# Designing a nanobody against a bacterial acetyltransferase

The surface this nanobody covers centers on an exposed helix, where small alanines lie among charged residues, and extends onto neighboring strands and loops. It belongs to a putative bacterial acetyltransferase. All structures here are modelled, and every effect on binding is a prediction rather than a measurement.

Target sequence: MDIRDATAADIDGILAIYNDAVAHTTAIWNETLVDRDNRLAWLTARTEAGYPVLVAVDSAGAVLGYASFGDWRAFDGYRHTVEHSVYVRADARGGGIGRALMEALIARARALGKHVMVAGIDAENAASLKLHAALGFKAVGHLPEVGVKFGRWLDLAFLQLILDPPGTPAR

Starting nanobody: QVQLVESGGGLVQPGGSLRLSCAASRSISDFYSMGWYRQAPGKERESVASHRRNGRTYYADSVKGRFTISRDNAKNTVYLQMNSLKPEDTAVYYCTTFDRHLEPLSWGQGTQVTVSS

Numbering runs sequentially along each chain, without an antibody scheme. At the start, binder framework residues Y37, E44, R45, S47 and W107 meet the target helix between R36 and E48. The binder's CDR3 loop lies along that helix and reaches target W72 and E83, while CDR1 meets target D71 and A74. Each candidate makes substitutions in the template, the best design so far, and is compared with it.

## Y58->V and R100->Y

What happens with valine in CDR2 and tyrosine in CDR3? Predicted binding is about the same, so the template stays. V58 rests against target E48, as the tyrosine did. Binder R100 had a salt bridge to target E83 and a hydrogen bond to the backbone of W72; Y100 instead lies against target W72, R73 and A74. Packing may compensate for the lost polar bonds, although the two substitutions could also offset each other.

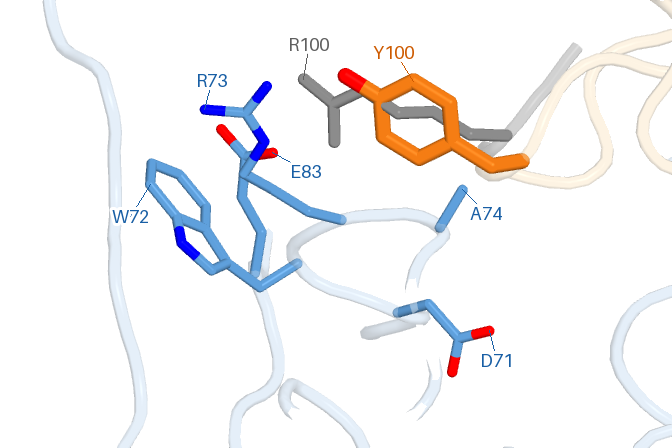
R100->Y near target D71, W72, R73, A74 and E83, with the old side chain gray, the new one orange and target residues blue. The close-ups each come from a single predicted structure, whose polar contacts are dashed; only those that persist from model to model count as bonds in the text.

## L102->G, E103->Q and P104->F

Can three consecutive CDR3 residues change together? This candidate is predicted to bind far worse, and the model cannot place it reliably. In the template, L102 covers target A45 and R46, E103 pairs with target R39 and leans on W42, and P104 meets target N38. A hydrophobic side chain, a charge and a backbone constraint disappear together, so their individual costs are unknown.

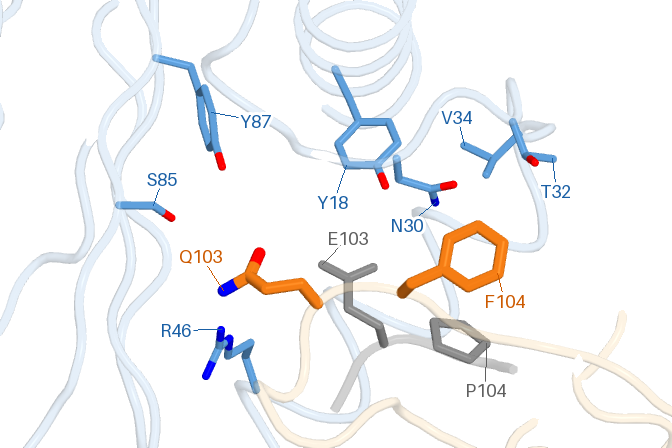
E103->Q and P104->F, shown with target Y18, N30, R46 and Y87.

## H101->Q and P104->Y

How do glutamine and tyrosine fare in this loop? The modelled interface deteriorates sharply, leaving no dependable pose. The template's H101 touches target E83 and makes a backbone hydrogen bond to R46. Glutamine could in principle keep that bond, which casts suspicion on losing the proline beside target N38, but this pair cannot settle the matter.

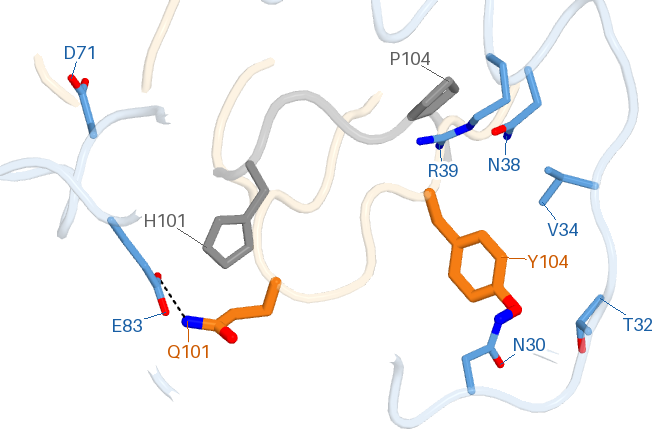
H101->Q and P104->Y, shown with target N38, R39, D71 and E83.

## Y58->L

Can leucine stand in for this CDR2 tyrosine? The candidate is predicted to bind worse. Y58 lies against target E48, whereas L58 only grazes it. A flat ring may cover the glutamate's carbon stem better, although valine kept that contact earlier, so aromaticity is not the whole explanation.

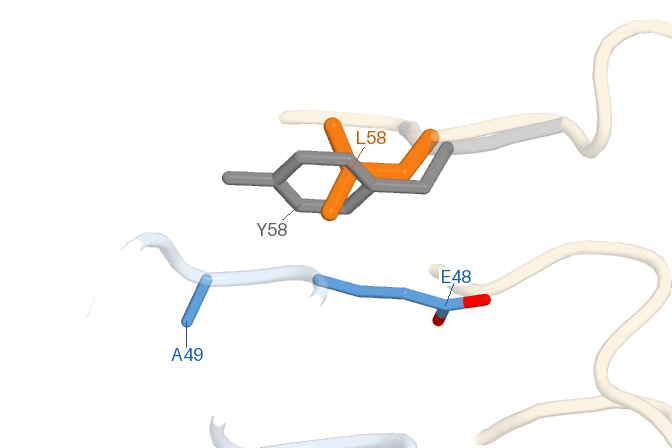
Y58->L beside target E48 and A49.

## S50->W and L102->P

What follows from tryptophan in CDR2 and proline in CDR3? Predicted binding is much worse, and the binder's placement becomes uncertain. S50 only brushes target E48, and tryptophan may not fit in its place. Proline removes the leucine covering target A45 and R46 and restricts the backbone. Either could be responsible.

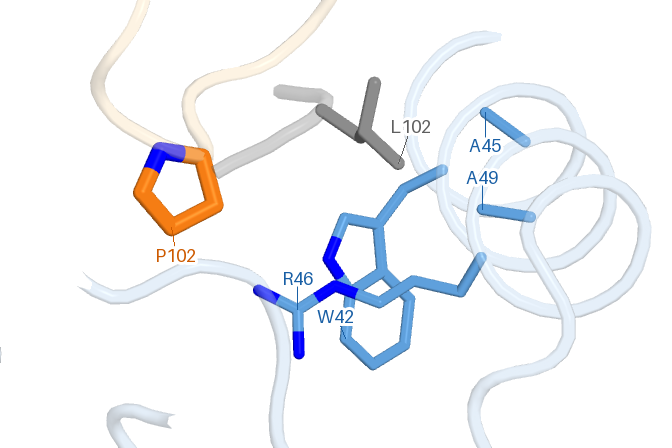
L102->P overlaid on the template's pose, near target W42, A45, R46 and A49.

## Y58->R and R100->G

Does it help to add an arginine in CDR2 and remove one from CDR3? The modelled interface deteriorates. R58 still rests on target E48, but forms no salt bridge. G100 gives up the bonds to target W72 and E83 and scarcely reaches D71. With no side chain, it offers no replacement packing, a plausible source of the loss.

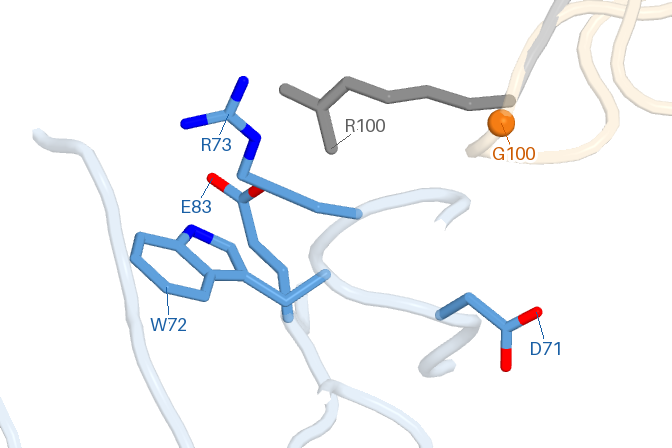
R100->G near target D71, W72, R73 and E83.

## L102->W

What does a larger hydrophobic residue do at this CDR3 position? It is predicted to bind far worse. W102 keeps leucine's contacts with target A45 and R46 and adds A49, while binder Y58 gains a hydrogen bond to target E48. However, binder E103 loses its packing on target W42. The bulky ring may displace the loop, outweighing the added contacts.

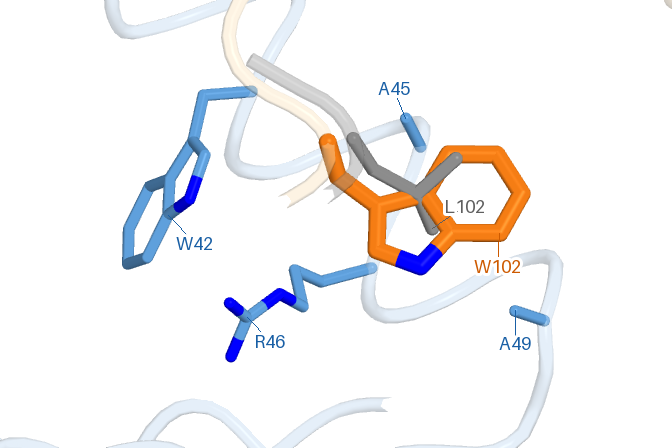
L102->W beside target W42, A45, R46 and A49.

## P104->A

Can alanine replace the CDR3 proline? The modelled interface deteriorates greatly, and no trustworthy pose remains. P104 sits against target N38. Alanine is too small to make crowding likely, so the loss probably reflects the proline ring's fit or its restraint on the loop.

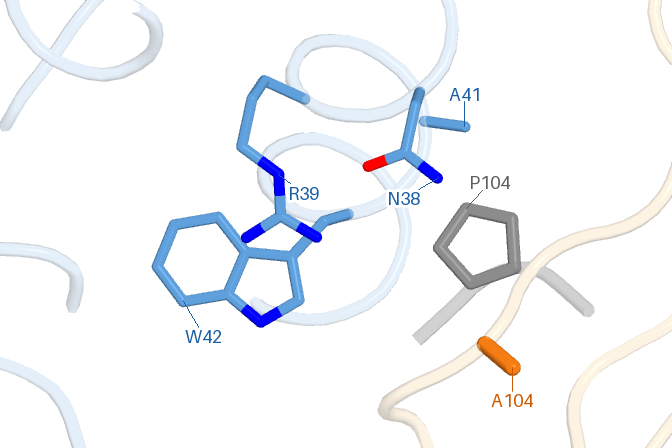
P104->A overlaid on the template's pose, near target N38, R39, A41 and W42.

## R53->M

What if this CDR2 arginine becomes methionine? Predicted binding is essentially unchanged, and the template is kept. R53 hardly reaches target A74, whereas M53 settles against it. Methionine suits an alanine's methyl group, but this contact appears to add little.

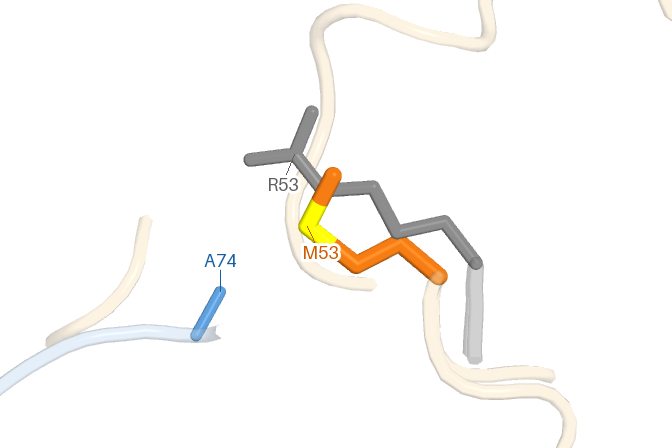
R53->M beside target A74.

## P104->Y

How does this tyrosine fare with H101 intact? The candidate is predicted to bind much worse and has no reliable placement. Replacing the proline beside target N38 is therefore enough to produce a large loss like that of the earlier pair. Whether H101->Q is tolerated remains unknown.

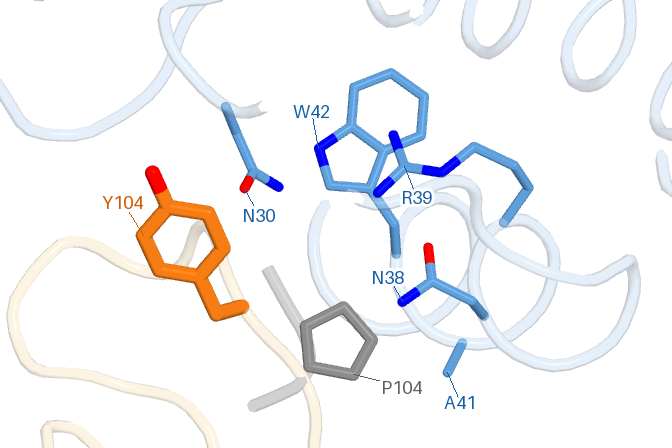
P104->Y overlaid on the template's pose, near target N30, N38, R39, A41 and W42.

## Y58->G and L102->G

What comes of removing both side chains? The modelled interface deteriorates. G58 loses steady contact with target E48, and G102 only skims target A41, W42, A45 and R46. Binder H101 gains a backbone hydrogen bond to target W42, apparently too little to replace the packing. A pose survives, suggesting that G102 alone does not explain the earlier triple substitution's larger loss.

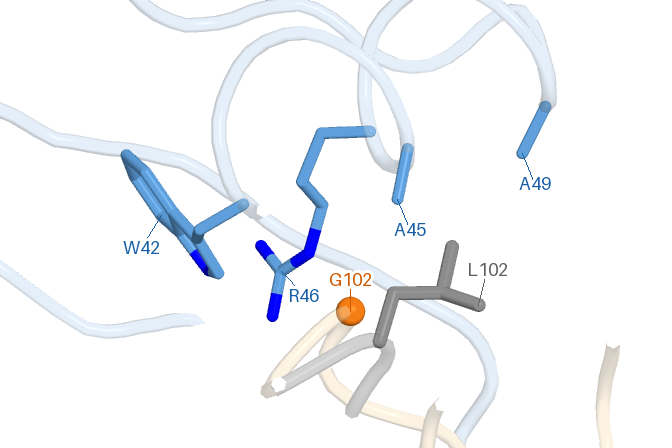
L102->G near target W42, A45, R46 and A49.

## P104->N

Would a polar amide suit this CDR3 position? Predicted binding is far worse, with the pose again unresolved. Asparagine could in principle hydrogen-bond to target N38, which the proline touches. Yet small, aromatic and polar replacements all fare badly, pointing to proline's particular shape or rigidity.

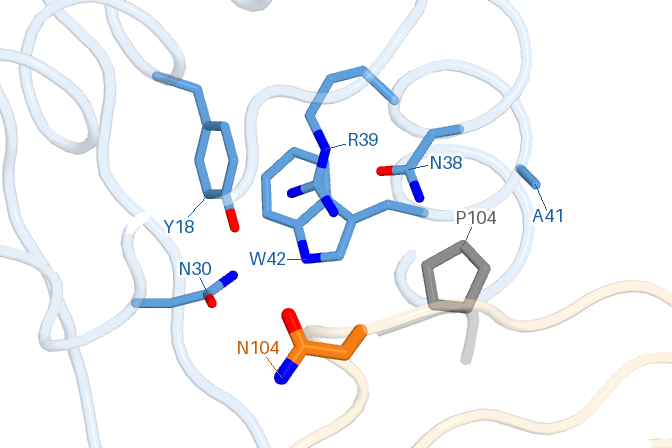
P104->N, shown with target N30, N38, R39, A41 and W42.

## Y32->L

How does leucine do in CDR1? This candidate is predicted to bind worse. Y32 hydrogen-bonds to target D71 and lies against A74; L32 keeps only a faint touch on D71. Leucine cannot donate a side-chain hydrogen bond, which suggests that the aspartate favors a polar partner.

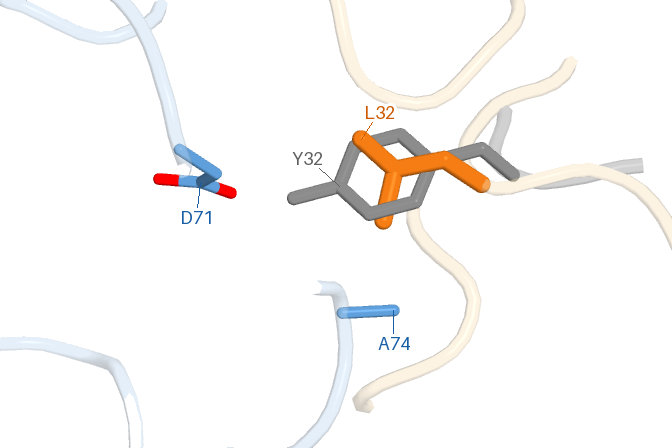
Y32->L near target D71 and A74.

## Y58->R and L102->F

What if the CDR2 arginine is paired with phenylalanine in CDR3? The modelled interface deteriorates. This time R58 adds a salt bridge to its packing on target E48, and F102 extends beyond target A45 and R46 to A49 and Y51. These gains do not explain the result, though a ring at binder position 102 may fit poorly, as tryptophan suggested.

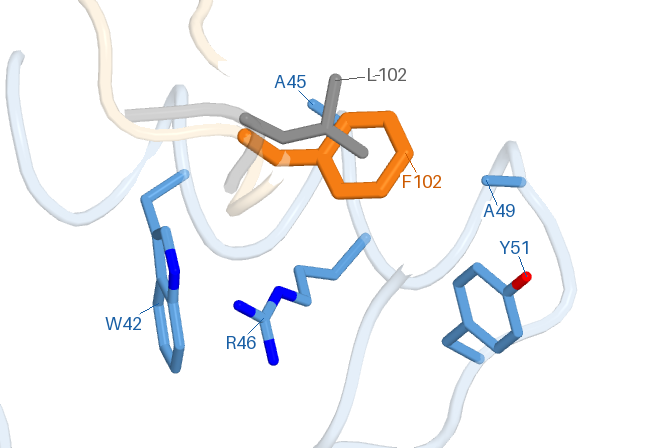
L102->F beside target W42, A45, R46, A49 and Y51.

## Y32->W and F98->D

How do tryptophan in CDR1 and aspartate in CDR3 combine? They are predicted to bind far worse, without a credible pose. Tryptophan removes the hydroxyl that bonds to target D71. Aspartate puts a charge where F98 covers target A41 and A45, whose methyl groups cannot stabilize it. That mismatch is a likely cause, but is not tested alone.

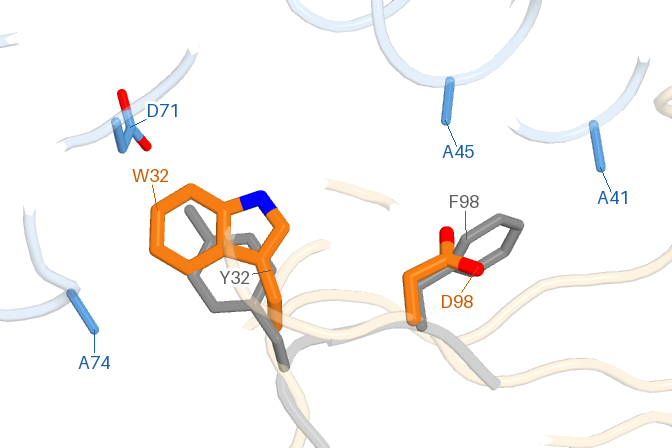
Y32->W and F98->D, shown with target A41, A45, D71 and A74.

## R100->I and L105->I

What do two isoleucines do in CDR3? The modelled interface improves, and this candidate becomes the template. I100 exchanges arginine's bonds to target W72 and E83 for packing against D71, R73 and A74, while binder Y32 loses its contact with A74. Binder position 105 has no steady target contact before or after. A snug nonpolar fit at 100 is the likelier explanation, though I105 could influence the loop's shape.

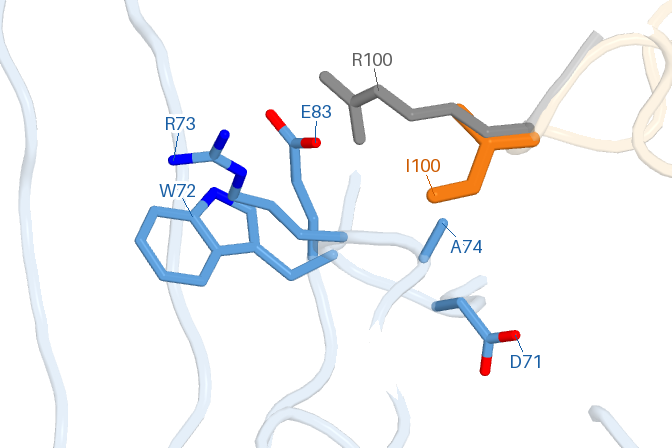
R100->I near target D71, W72, R73, A74 and E83.

## Y32->R, R52->Y and R56->Y

What happens when CDR1 gains an arginine and CDR2 trades two for tyrosines? The candidate is predicted to bind better than the isoleucine template, and all three substitutions carry forward. In that template, target D71 has a hydrogen bond from binder Y32 and a salt bridge with binder R52. Now R32 supplies the salt bridge, while Y52 lies against target E48 and hydrogen-bonds to it and to the backbone of A45. Y56 lightly touches E48, where R56 had no steady contact. The gain may come from keeping D71 paired while engaging more of the helix, but no substitution is isolated.

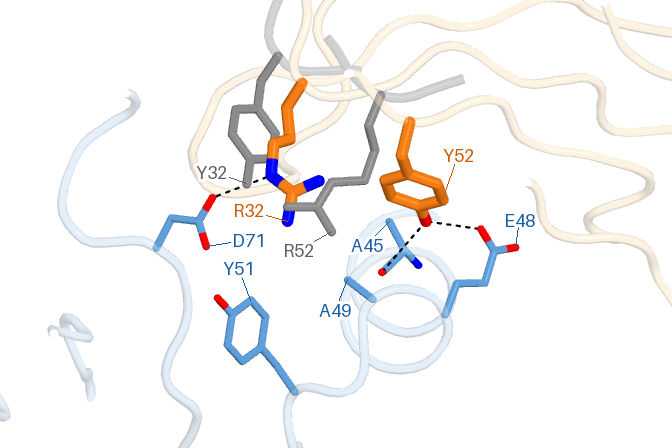
Y32->R and R52->Y, shown with target A45, E48, A49, Y51 and D71.

## S33->A

Does removing a hydroxyl from CDR1 matter? The modelled interface improves over the preceding template, and the substitution is kept. Neither serine nor alanine makes steady contact with the target, but binder Y37 now also rests on target T44. The effect seems indirect, perhaps a shift in the binder's own packing.

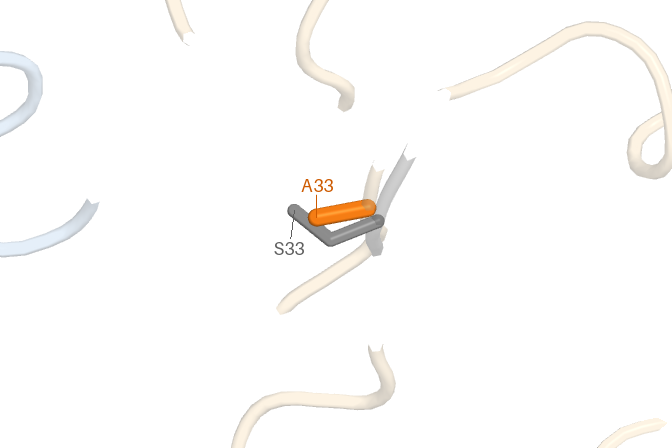
S33->A, with no target residue close enough to be drawn.

## The resulting design

The best design combines Y32->R, S33->A, R52->Y, R56->Y, R100->I and L105->I. It is predicted to bind far better than the starting nanobody, and its modelled interface is confident.

Final nanobody: QVQLVESGGGLVQPGGSLRLSCAASRSISDFRAMGWYRQAPGKERESVASHYRNGYTYYADSVKGRFTISRDNAKNTVYLQMNSLKPEDTAVYYCTTFDIHLEPISWGQGTQVTVSS

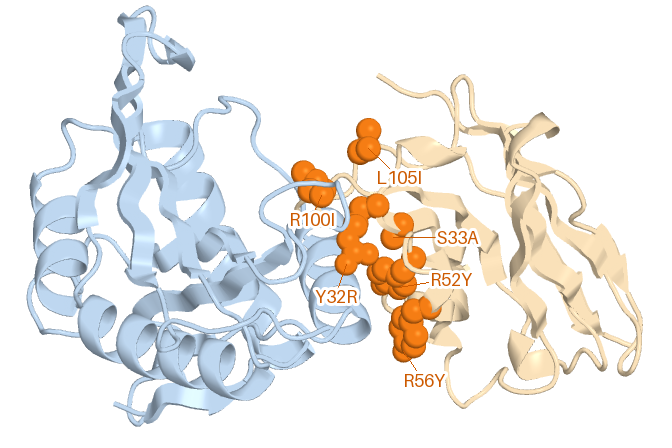
The whole final complex, with the target pale blue, the binder pale orange and side chains that differ from the start as orange spheres.

## What the target wants from a binder

Along the helix, the predictions favor nonpolar cover with charged partners alongside. Binder Y37, F98 and W107 cover target A41, and F98 and L102 cover A45. Binder E44, R45 and E103 pair with target R36, D37 and R39, respectively, though none of these salt bridges is tested alone. The clearest preference is for proline at binder position 104, finally seated against target N38, A41 and W42. Leucine is favored at 102, beside H101 and its backbone bond to target R46.

Around target E48, the best model uses hydrogen bonds from binder S47, S50 and Y52, with packing from Y52 and Y58. At target D71 and the adjoining loop, it favors a positive partner at binder position 32 and a branched hydrophobic residue at 100. Alanine is preferred to serine at binder position 33, away from direct contact.

The predictions argue against replacing binder P104, putting tryptophan at 102, or using leucine at 32 or 58. On the weaker evidence of combined substitutions, they also discourage a charge at 98, glycine at 100, arginine or glycine at 58, and glycine, proline or phenylalanine at 102. Added contacts alone are a poor guide, and seem to help only when the CDR3 loop keeps its fit against the helix.